Interviewer: The target is carboxymethylenebutenolidase from Alphaproteobacteria.

Target sequence: MNKTPGFIDVTASDGHVLSAWSAGPPAATRSLVVVQEIFGVNHYIRSVCHKLADLGYRVMAPALFDRVSRGYERGYSREEAQEGMAIRRQLDEALALDDILAAAALLPGRKGIIGFCMGGTLCWQAASRSTAFDAAVGWYGTGIAADLDARLNCPVQLHYGDKDHAIPLEDALKVRDARPDAEVFIYDAGHGFGCTERASHVEPAATLAWQRSLAFFDRHLDRKPPVGSDR

Starting minibinder sequence: MTPEEEMKELRQFMKEFLKFLREKGAENVSEEDVYDLYFLADHNFGQSEDPEIKGILDLIMKTPAEEMAEILKILVEEYKNLN

Modelled complex:
Amino acid sequence: MNKTPGFIDVTASDGHVLSAWSAGPPAATRSLVVVQEIFGVNHYIRSVCHKLADLGYRVMAPALFDRVSRGYERGYSREEAQEGMAIRRQLDEALALDDILAAAALLPGRKGIIGFCMGGTLCWQAASRSTAFDAAVGWYGTGIAADLDARLNCPVQLHYGDKDHAIPLEDALKVRDARPDAEVFIYDAGHGFGCTERASHVEPAATLAWQRSLAFFDRHLDRKPPVGSDR
Amino acid sequence: MTPEEEMKELRQFMKEFLKFLREKGAENVSEEDVYDLYFLADHNFGQSEDPEIKGILDLIMKTPAEEMAEILKILVEEYKNLN
Repeated sequence: MNKTPGFIDVTASDGHVLSAWSAGPPAATRSLVVVQEIFGVNHYIRSVCHKLADLGYRVMAPALFDRVSRGYERGYSREEAQEGMAIRRQLDEALALDDILAAAALLPGRKGIIGFCMGGTLCWQAASRSTAFDAAVGWYGTGIAADLDARLNCPVQLHYGDKDHAIPLEDALKVRDARPDAEVFIYDAGHGFGCTERASHVEPAATLAWQRSLAFFDRHLDRKPPVGSDR
Repeated sequence: MTPEEEMKELRQFMKEFLKFLREKGAENVSEEDVYDLYFLADHNFGQSEDPEIKGILDLIMKTPAEEMAEILKILVEEYKNLN
């Protein structure tokens, strides 16, 4: 069964100490890093961690905003989005990746990474700028279309909405067409369609994207001999 | 919310965003500011059912970021001159 969820301290390679929400069985054979949006490791992100822990993953969500504003956690008002974006602009992406890698180093077994919005973008970067992960899943990650020369060190799956004004459909199609080595799915949905606590939630799209995300992790974190080798 | 009320909120949002840019100085407006605009506009108005608001968002998002940055510089100067 799962250990009691809670924040633990994680020390990054530069000595920075951050909090990470941890959940799930301590000796799991599969683990996931869950990467926040611009609202901190809030109630929704913790609920994602609990969903994955209930499926048997050991999970950590590093509080990336601790480098700027320790203990940052917000909801989804317009004022909170503006505040979170301002904090995001102060966040060094290389240091955010270092914090992700420090959390990953504490996880057992085969390791994947999943993230949303800002976290979706960081999943792409984790897959291209490190070798720590065996699979990466990004949901509505901004800016990936500007990074298409990246060399990927693990399989990547991406989920986009065709009504996402933060990520024009043309950019999602550009990623799909330029990177056949990534699985790209596009839904009848807007930005943040996976967040059950926001009006942007689109249940059919979120349900299908979750099924695909979990199947992707099953395939790459529990990798088996190629089909047909024992048939 | 009525279409008139929602359009009023969009205009107020744009005024506040331009005021923020004015405080930076028009010459310091960048593509990063455009991406902030796109994200915040989507967050605040992306669920609107009003066809006029949807059309405005679509037009903004279809404008290349470099071109939108130049448009924002112009709007900041016009806003400054009216004040």

Designer: Every structure and binding outcome here is predicted from modelled complexes, not measured.

Interviewer: Does D33E+Y38R+Y79F make this binder stickier to the target?

Designer: Yes, it is predicted to be stickier and becomes the parent, the design we build on. In helix 2, D33E loses a salt bridge to target R89, while R38, like the tyrosine, only grazes target H165 and A166, now also P168. Binder position 79 makes no steady contact either way. Binder M61 gains packing against target P168, but the contacts don't clearly explain the improvement.

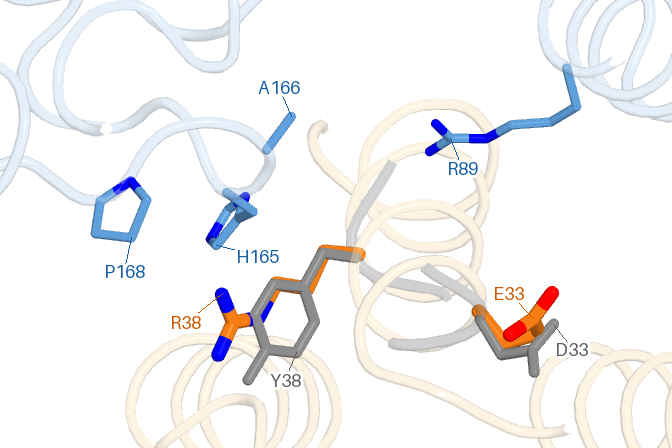
Y38R and D33E with target R89, H165, A166 and P168; old side chains are gray, new ones orange and target residues blue. Each close-up shows one of several predicted models, with close polar atoms joined by dashes; the text goes by what most predictions agree on, which may be fewer bonds.

Interviewer: How does E9M+D36E+M61S compare with that parent in affinity?

Designer: It is predicted to outperform the parent and replaces it. In helix 1, M9 trades a salt bridge with target R78 for packing against it. E36 still touches target M85 and pairs with R89. In helix 3, S61 gives up target P168 but stays against H165 and hydrogen-bonds to its backbone. Binder F39 also gains contact with target H191. Any of these may contribute.

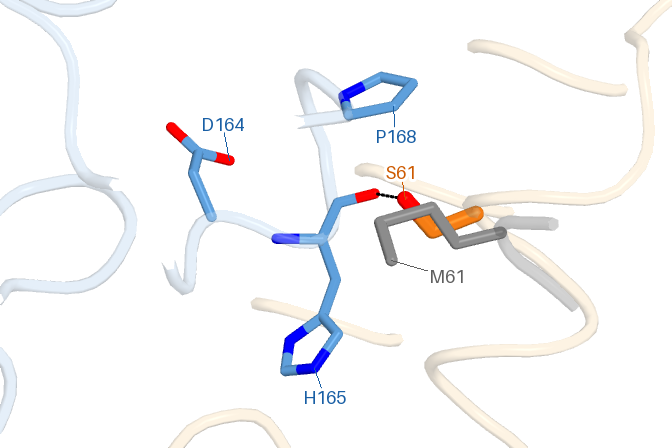
M61S with target D164, H165 and P168.

Interviewer: Consider M9L+L57M+S61G. Does it raise, lower or preserve binding?

Designer: It roughly preserves predicted binding, so the parent stays. L9 only brushes target R78, M57 rests on target H165 as leucine does, and G61 loses serine's hydrogen bond. That suggests neither this bond nor the M9 packing is essential.

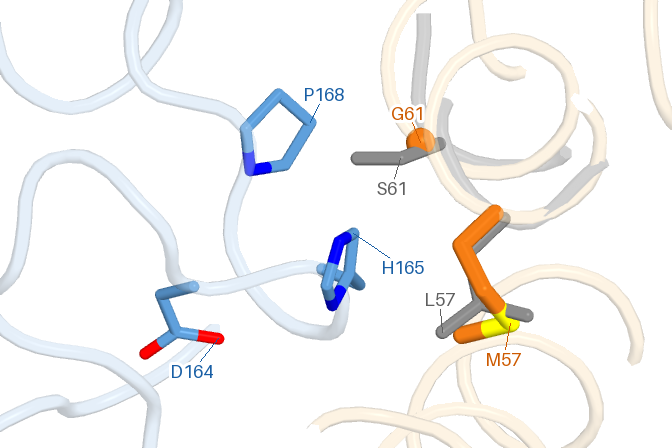
S61G and L57M with target D164, H165 and P168.

Interviewer: Does R38S+H43Y+F45D leave affinity intact?

Designer: No, predicted affinity drops sharply, and no reliable complex emerges. In the parent, H43 nestles against target F39, Y76 and A81, hydrogen-bonding to R198 and the Y76 backbone. Binder F45 lies against target R78, and R38 skims the target's H165 loop. Disturbing these helix 2 positions together may spoil the fit.

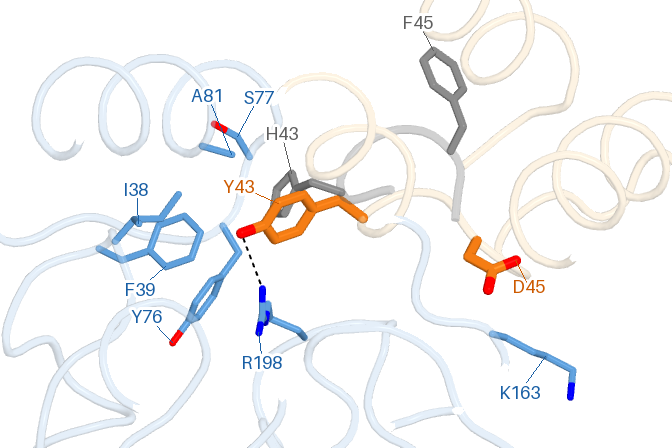
H43Y and F45D with target F39, Y76, A81 and R198.

Interviewer: Does H43Y+N44E+Q47E make the binder stickier?

Designer: No, it is predicted to be less sticky. Y43 keeps histidine's packing but loses the hydrogen bond to target R198. E44 swaps a backbone hydrogen bond with target R78 for a salt bridge, while binder F45 leaves that arginine. Loop residue E47 largely withdraws from target A199 and S200. The new charge pair apparently cannot offset these losses.

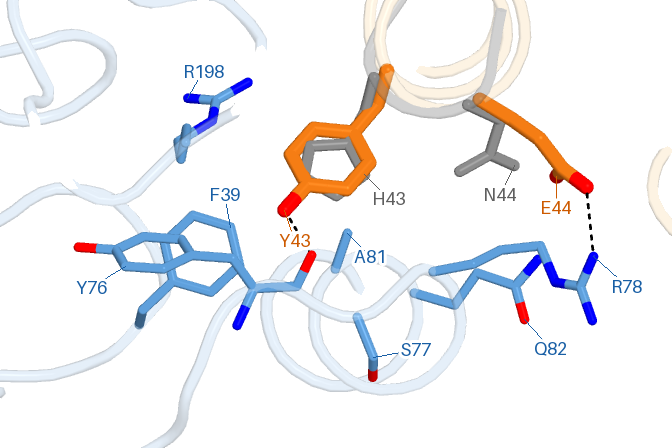
H43Y and N44E with target Y76, R78 and R198.

Interviewer: How does F20L+R38Y+F39W compare with the parent?

Designer: Its predicted affinity falls far short. L20 loses phenylalanine's packing on target R89, and position 38 remains in light contact. Binder F39 sits among target I38, M85, C117, A166 and H191; tryptophan keeps those, reaches target F39 and A81, and hydrogen-bonds to H191. Yet binder S61 loses its hydrogen bond. Perhaps the larger ring shifts the binder, though the other mutations could be responsible.

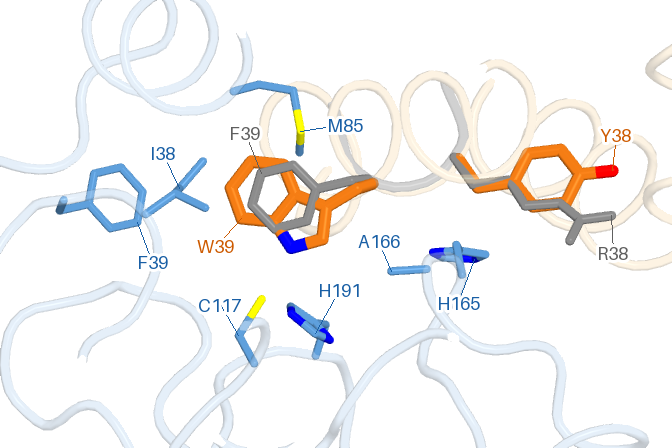
F39W and R38Y with target I38, M85, C117, H165 and H191.

Interviewer: Consider F20Q+E36T+Q47T. Does it raise, lower or preserve binding?

Designer: It preserves modelled binding, and the parent stays. Q20 and T36 give up packing and a salt bridge, respectively, with target R89, which now touches binder E32 and lies near the like-charged binder K24. T36 still meets target M85, and T47 keeps target A199 but not S200. The parent's R89 contacts seem replaceable.

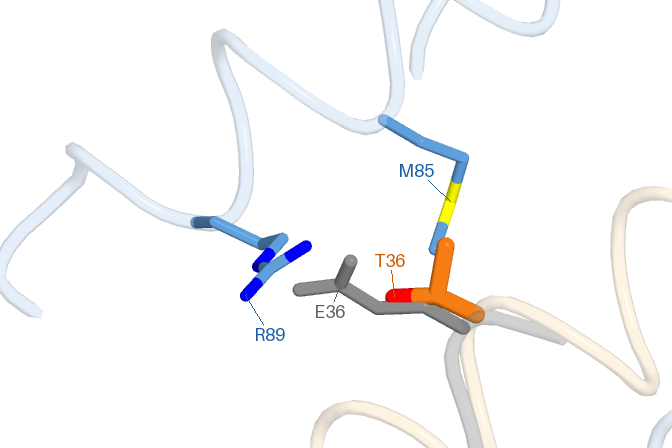
E36T with target M85 and R89.

Interviewer: Does F39I+D42K+D58N leave affinity intact?

Designer: No, computed affinity drops steeply, with no dependable placement of the binder. Isoleucine may fill F39's pocket poorly, and lysine replaces an aspartate that hydrogen-bonds to the side chain and backbone of target H165. Binder D58 only grazes that histidine, making it a less likely cause.

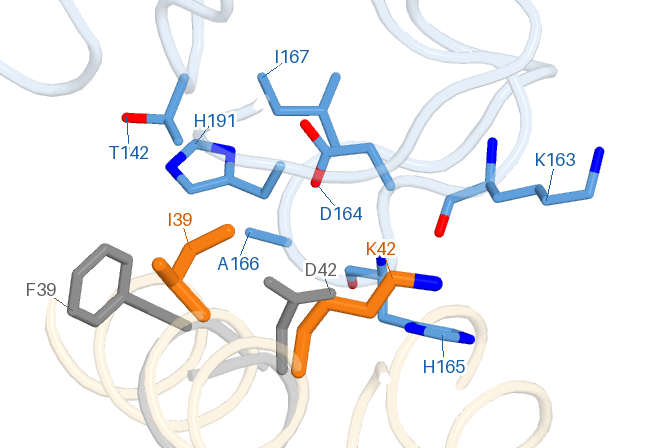
F39I and D42K laid onto the parent's pose, with target D164, H165, A166 and H191.

Interviewer: Does L40Y+N44E+F45Y make the binder stickier?

Designer: No, it is predicted to be far less sticky, and its position is uncertain. In the parent, L40 sits against target A81, while N44 and F45 meet target R78. Tyrosine may be too bulky at position 40, but this trial doesn't isolate it.

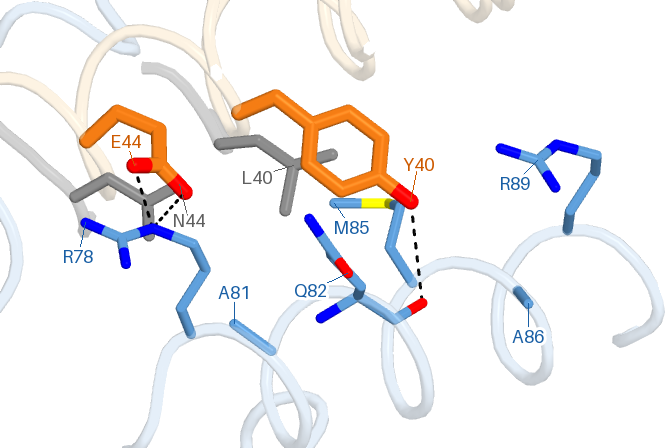
L40Y and N44E with target R78, A81, Q82 and M85.

Interviewer: How does R38Q+N44W+F45V compare with the parent?

Designer: It falls far short in predicted affinity, leaving no trustworthy contacts to read. A bulky tryptophan beside valine, which is less suited to helices, may disrupt the surface that holds target R78. Losing the binder's arginine could also matter.

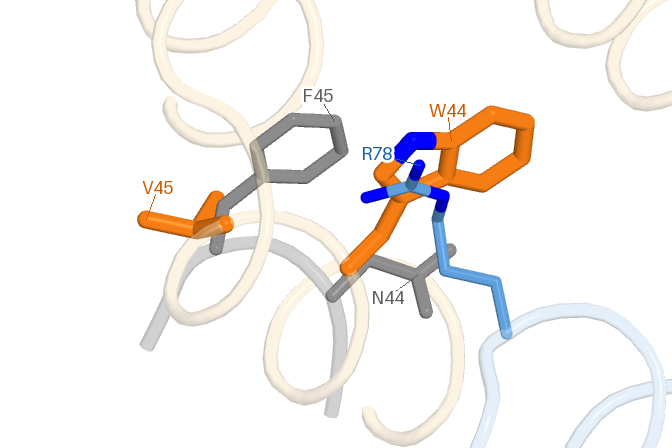
N44W and F45V with target R78.

Interviewer: Consider E36K+F39Y+D42K. Does it raise, lower or preserve binding?

Designer: It greatly lowers predicted binding, and no convincing complex forms in the model. Judging from the parent, K36 would face positive target R89, Y39 would push a hydroxyl into a largely nonpolar pocket, and K42 would forfeit aspartate's hydrogen bonds to target H165.

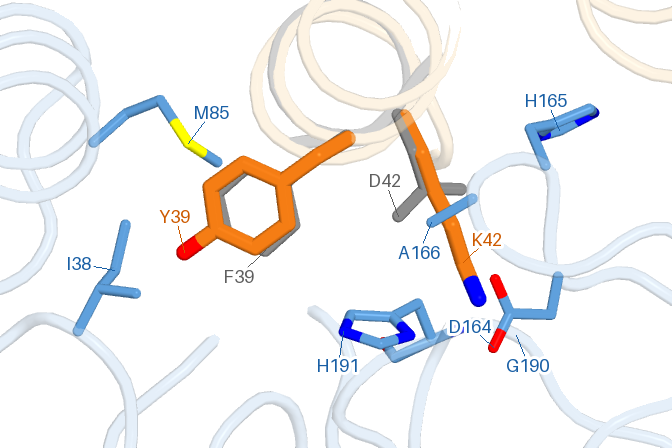
F39Y and D42K laid onto the parent's pose, with target I38, M85, H165 and H191.

Interviewer: Does M9L+R38F+S61A leave affinity intact?

Designer: No, expected affinity drops sharply. L9 loosens from target R78, A61 touches target H165 without serine's hydrogen bond, and F38 skims the same loop as arginine. Similar losses at 9 and 61 are tolerated in the third trial, so suspicion falls on R38F, although its contacts don't explain why.

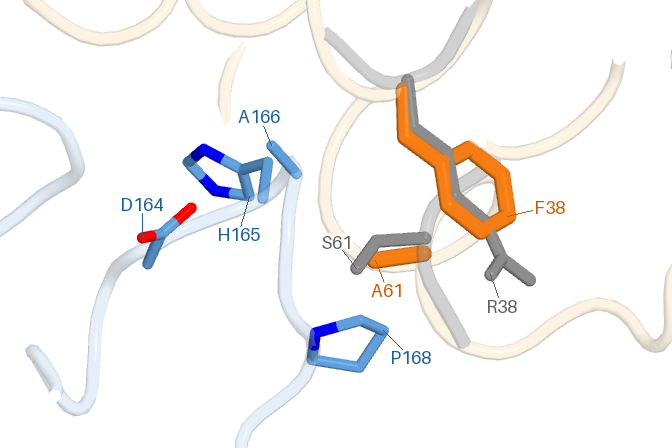
S61A and R38F with target H165, A166 and P168.

Interviewer: Does F45L+D58S+K62E make the binder stickier?

Designer: No, it is predicted to be about equally sticky, so the parent stays. L45 leaves target R78, position 58 still grazes target H165, and E62 loses a faint contact with target E170. Binder N44's hydrogen bond and F20's packing also go. New contacts may compensate: binder F13 meets target R78, binder Y35 meets target A166, and binder E32 pairs with target R88.

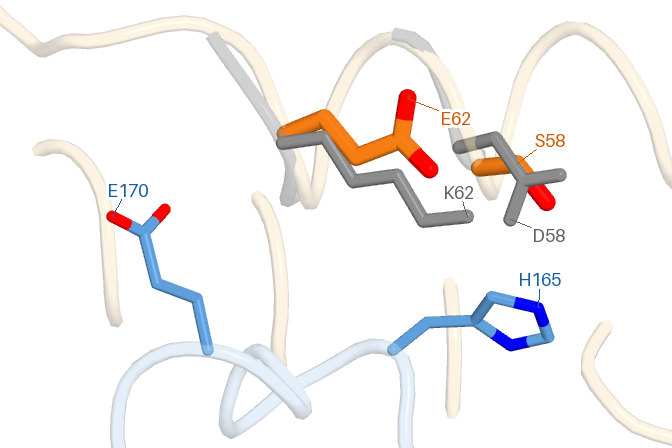
D58S and K62E with target H165 and E170.

Interviewer: How does F20Y+N44M+K54M compare with the parent?

Designer: It closely matches the parent's predicted affinity and isn't carried forward. Y20 adds a hydrogen bond to target R89. M44 keeps asparagine's contacts with target R78 and reaches Q82, while M54 newly brushes target H165. These extra contacts bring no evident benefit.

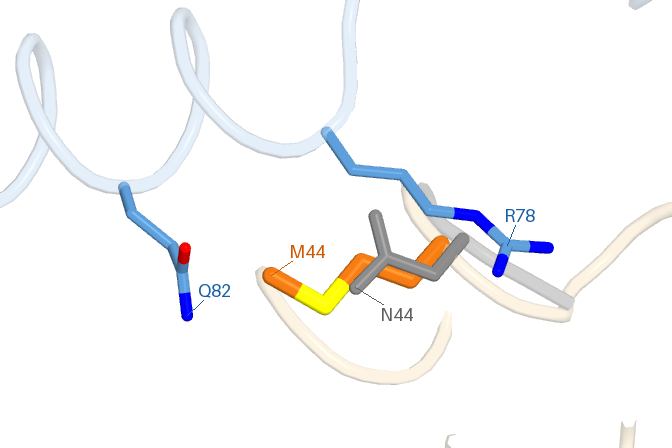
N44M with target R78 and Q82.

Interviewer: Consider R38N+D42Q+Q47E. Does it raise, lower or preserve binding?

Designer: It lowers predicted binding. Q42 keeps the hydrogen bonds to target H165, adds packing on H191 and removes a like charge near target D164. E47 stays against target A199 and S200. However, N38 no longer brushes target P168, and binder S61 loses its hydrogen bond. Replacing R38 again accompanies a decline, though the cause isn't isolated.

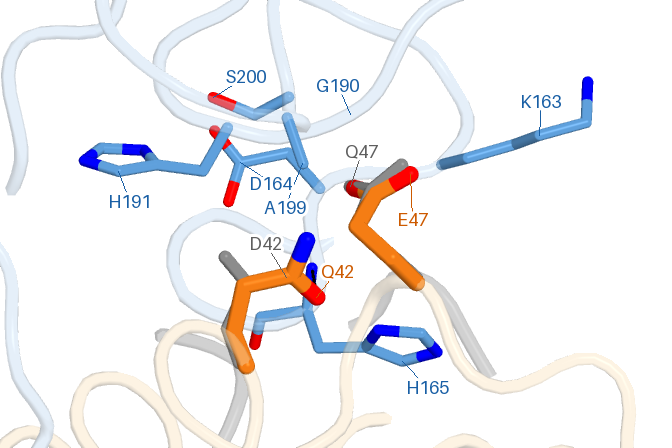
D42Q and Q47E with target D164, H165, H191, A199 and S200.

Interviewer: Which design is best overall?

Designer: The second trial's, carrying E9M+D33E+D36E+Y38R+M61S+Y79F. It is predicted to bind far better than the start, with a confidently modelled interface.

Final sequence: MTPEEEMKMLRQFMKEFLKFLREKGAENVSEEEVYELRFLADHNFGQSEDPEIKGILDLISKTPAEEMAEILKILVEEFKNLN

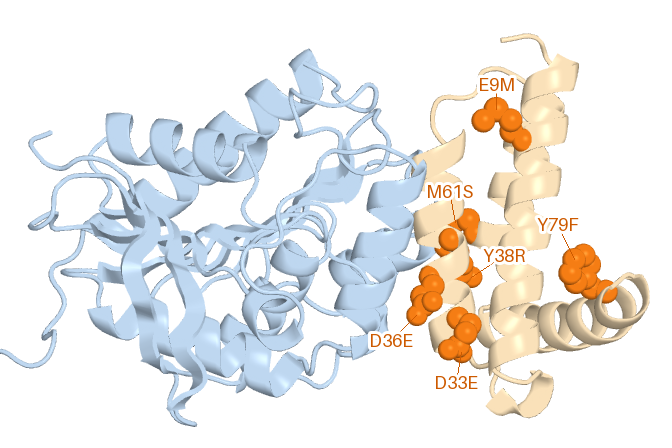
The final complex, with the target pale blue, the binder pale orange and side chains that differ from the start as orange spheres.

Interviewer: What does this target want from a binder?

Designer: The predictions favor an interface built on binder helix 2: phenylalanine at 39 in the pocket around target M85 and C117, aspartate at 42 hydrogen-bonding to target H165, histidine at 43 linking target Y76 and R198, and leucine at 40 against target A81. They also favor arginine at 38 despite its light contacts, since every variant replacing it fares worse.

Around that core, binder positions 9, 44 and 45 pack against target R78, while a nonpolar residue at 57 and a small one at 61 flank target H165. Binder positions 20, 36 and 47 tolerate some neutral polar replacements.

The predictions argue against lysine at 36 or 42, larger aromatics at 39, 40 or 43, isoleucine at 39, and changing 44 and 45 together. Because the mutations come in groups, each of these preferences remains an inference.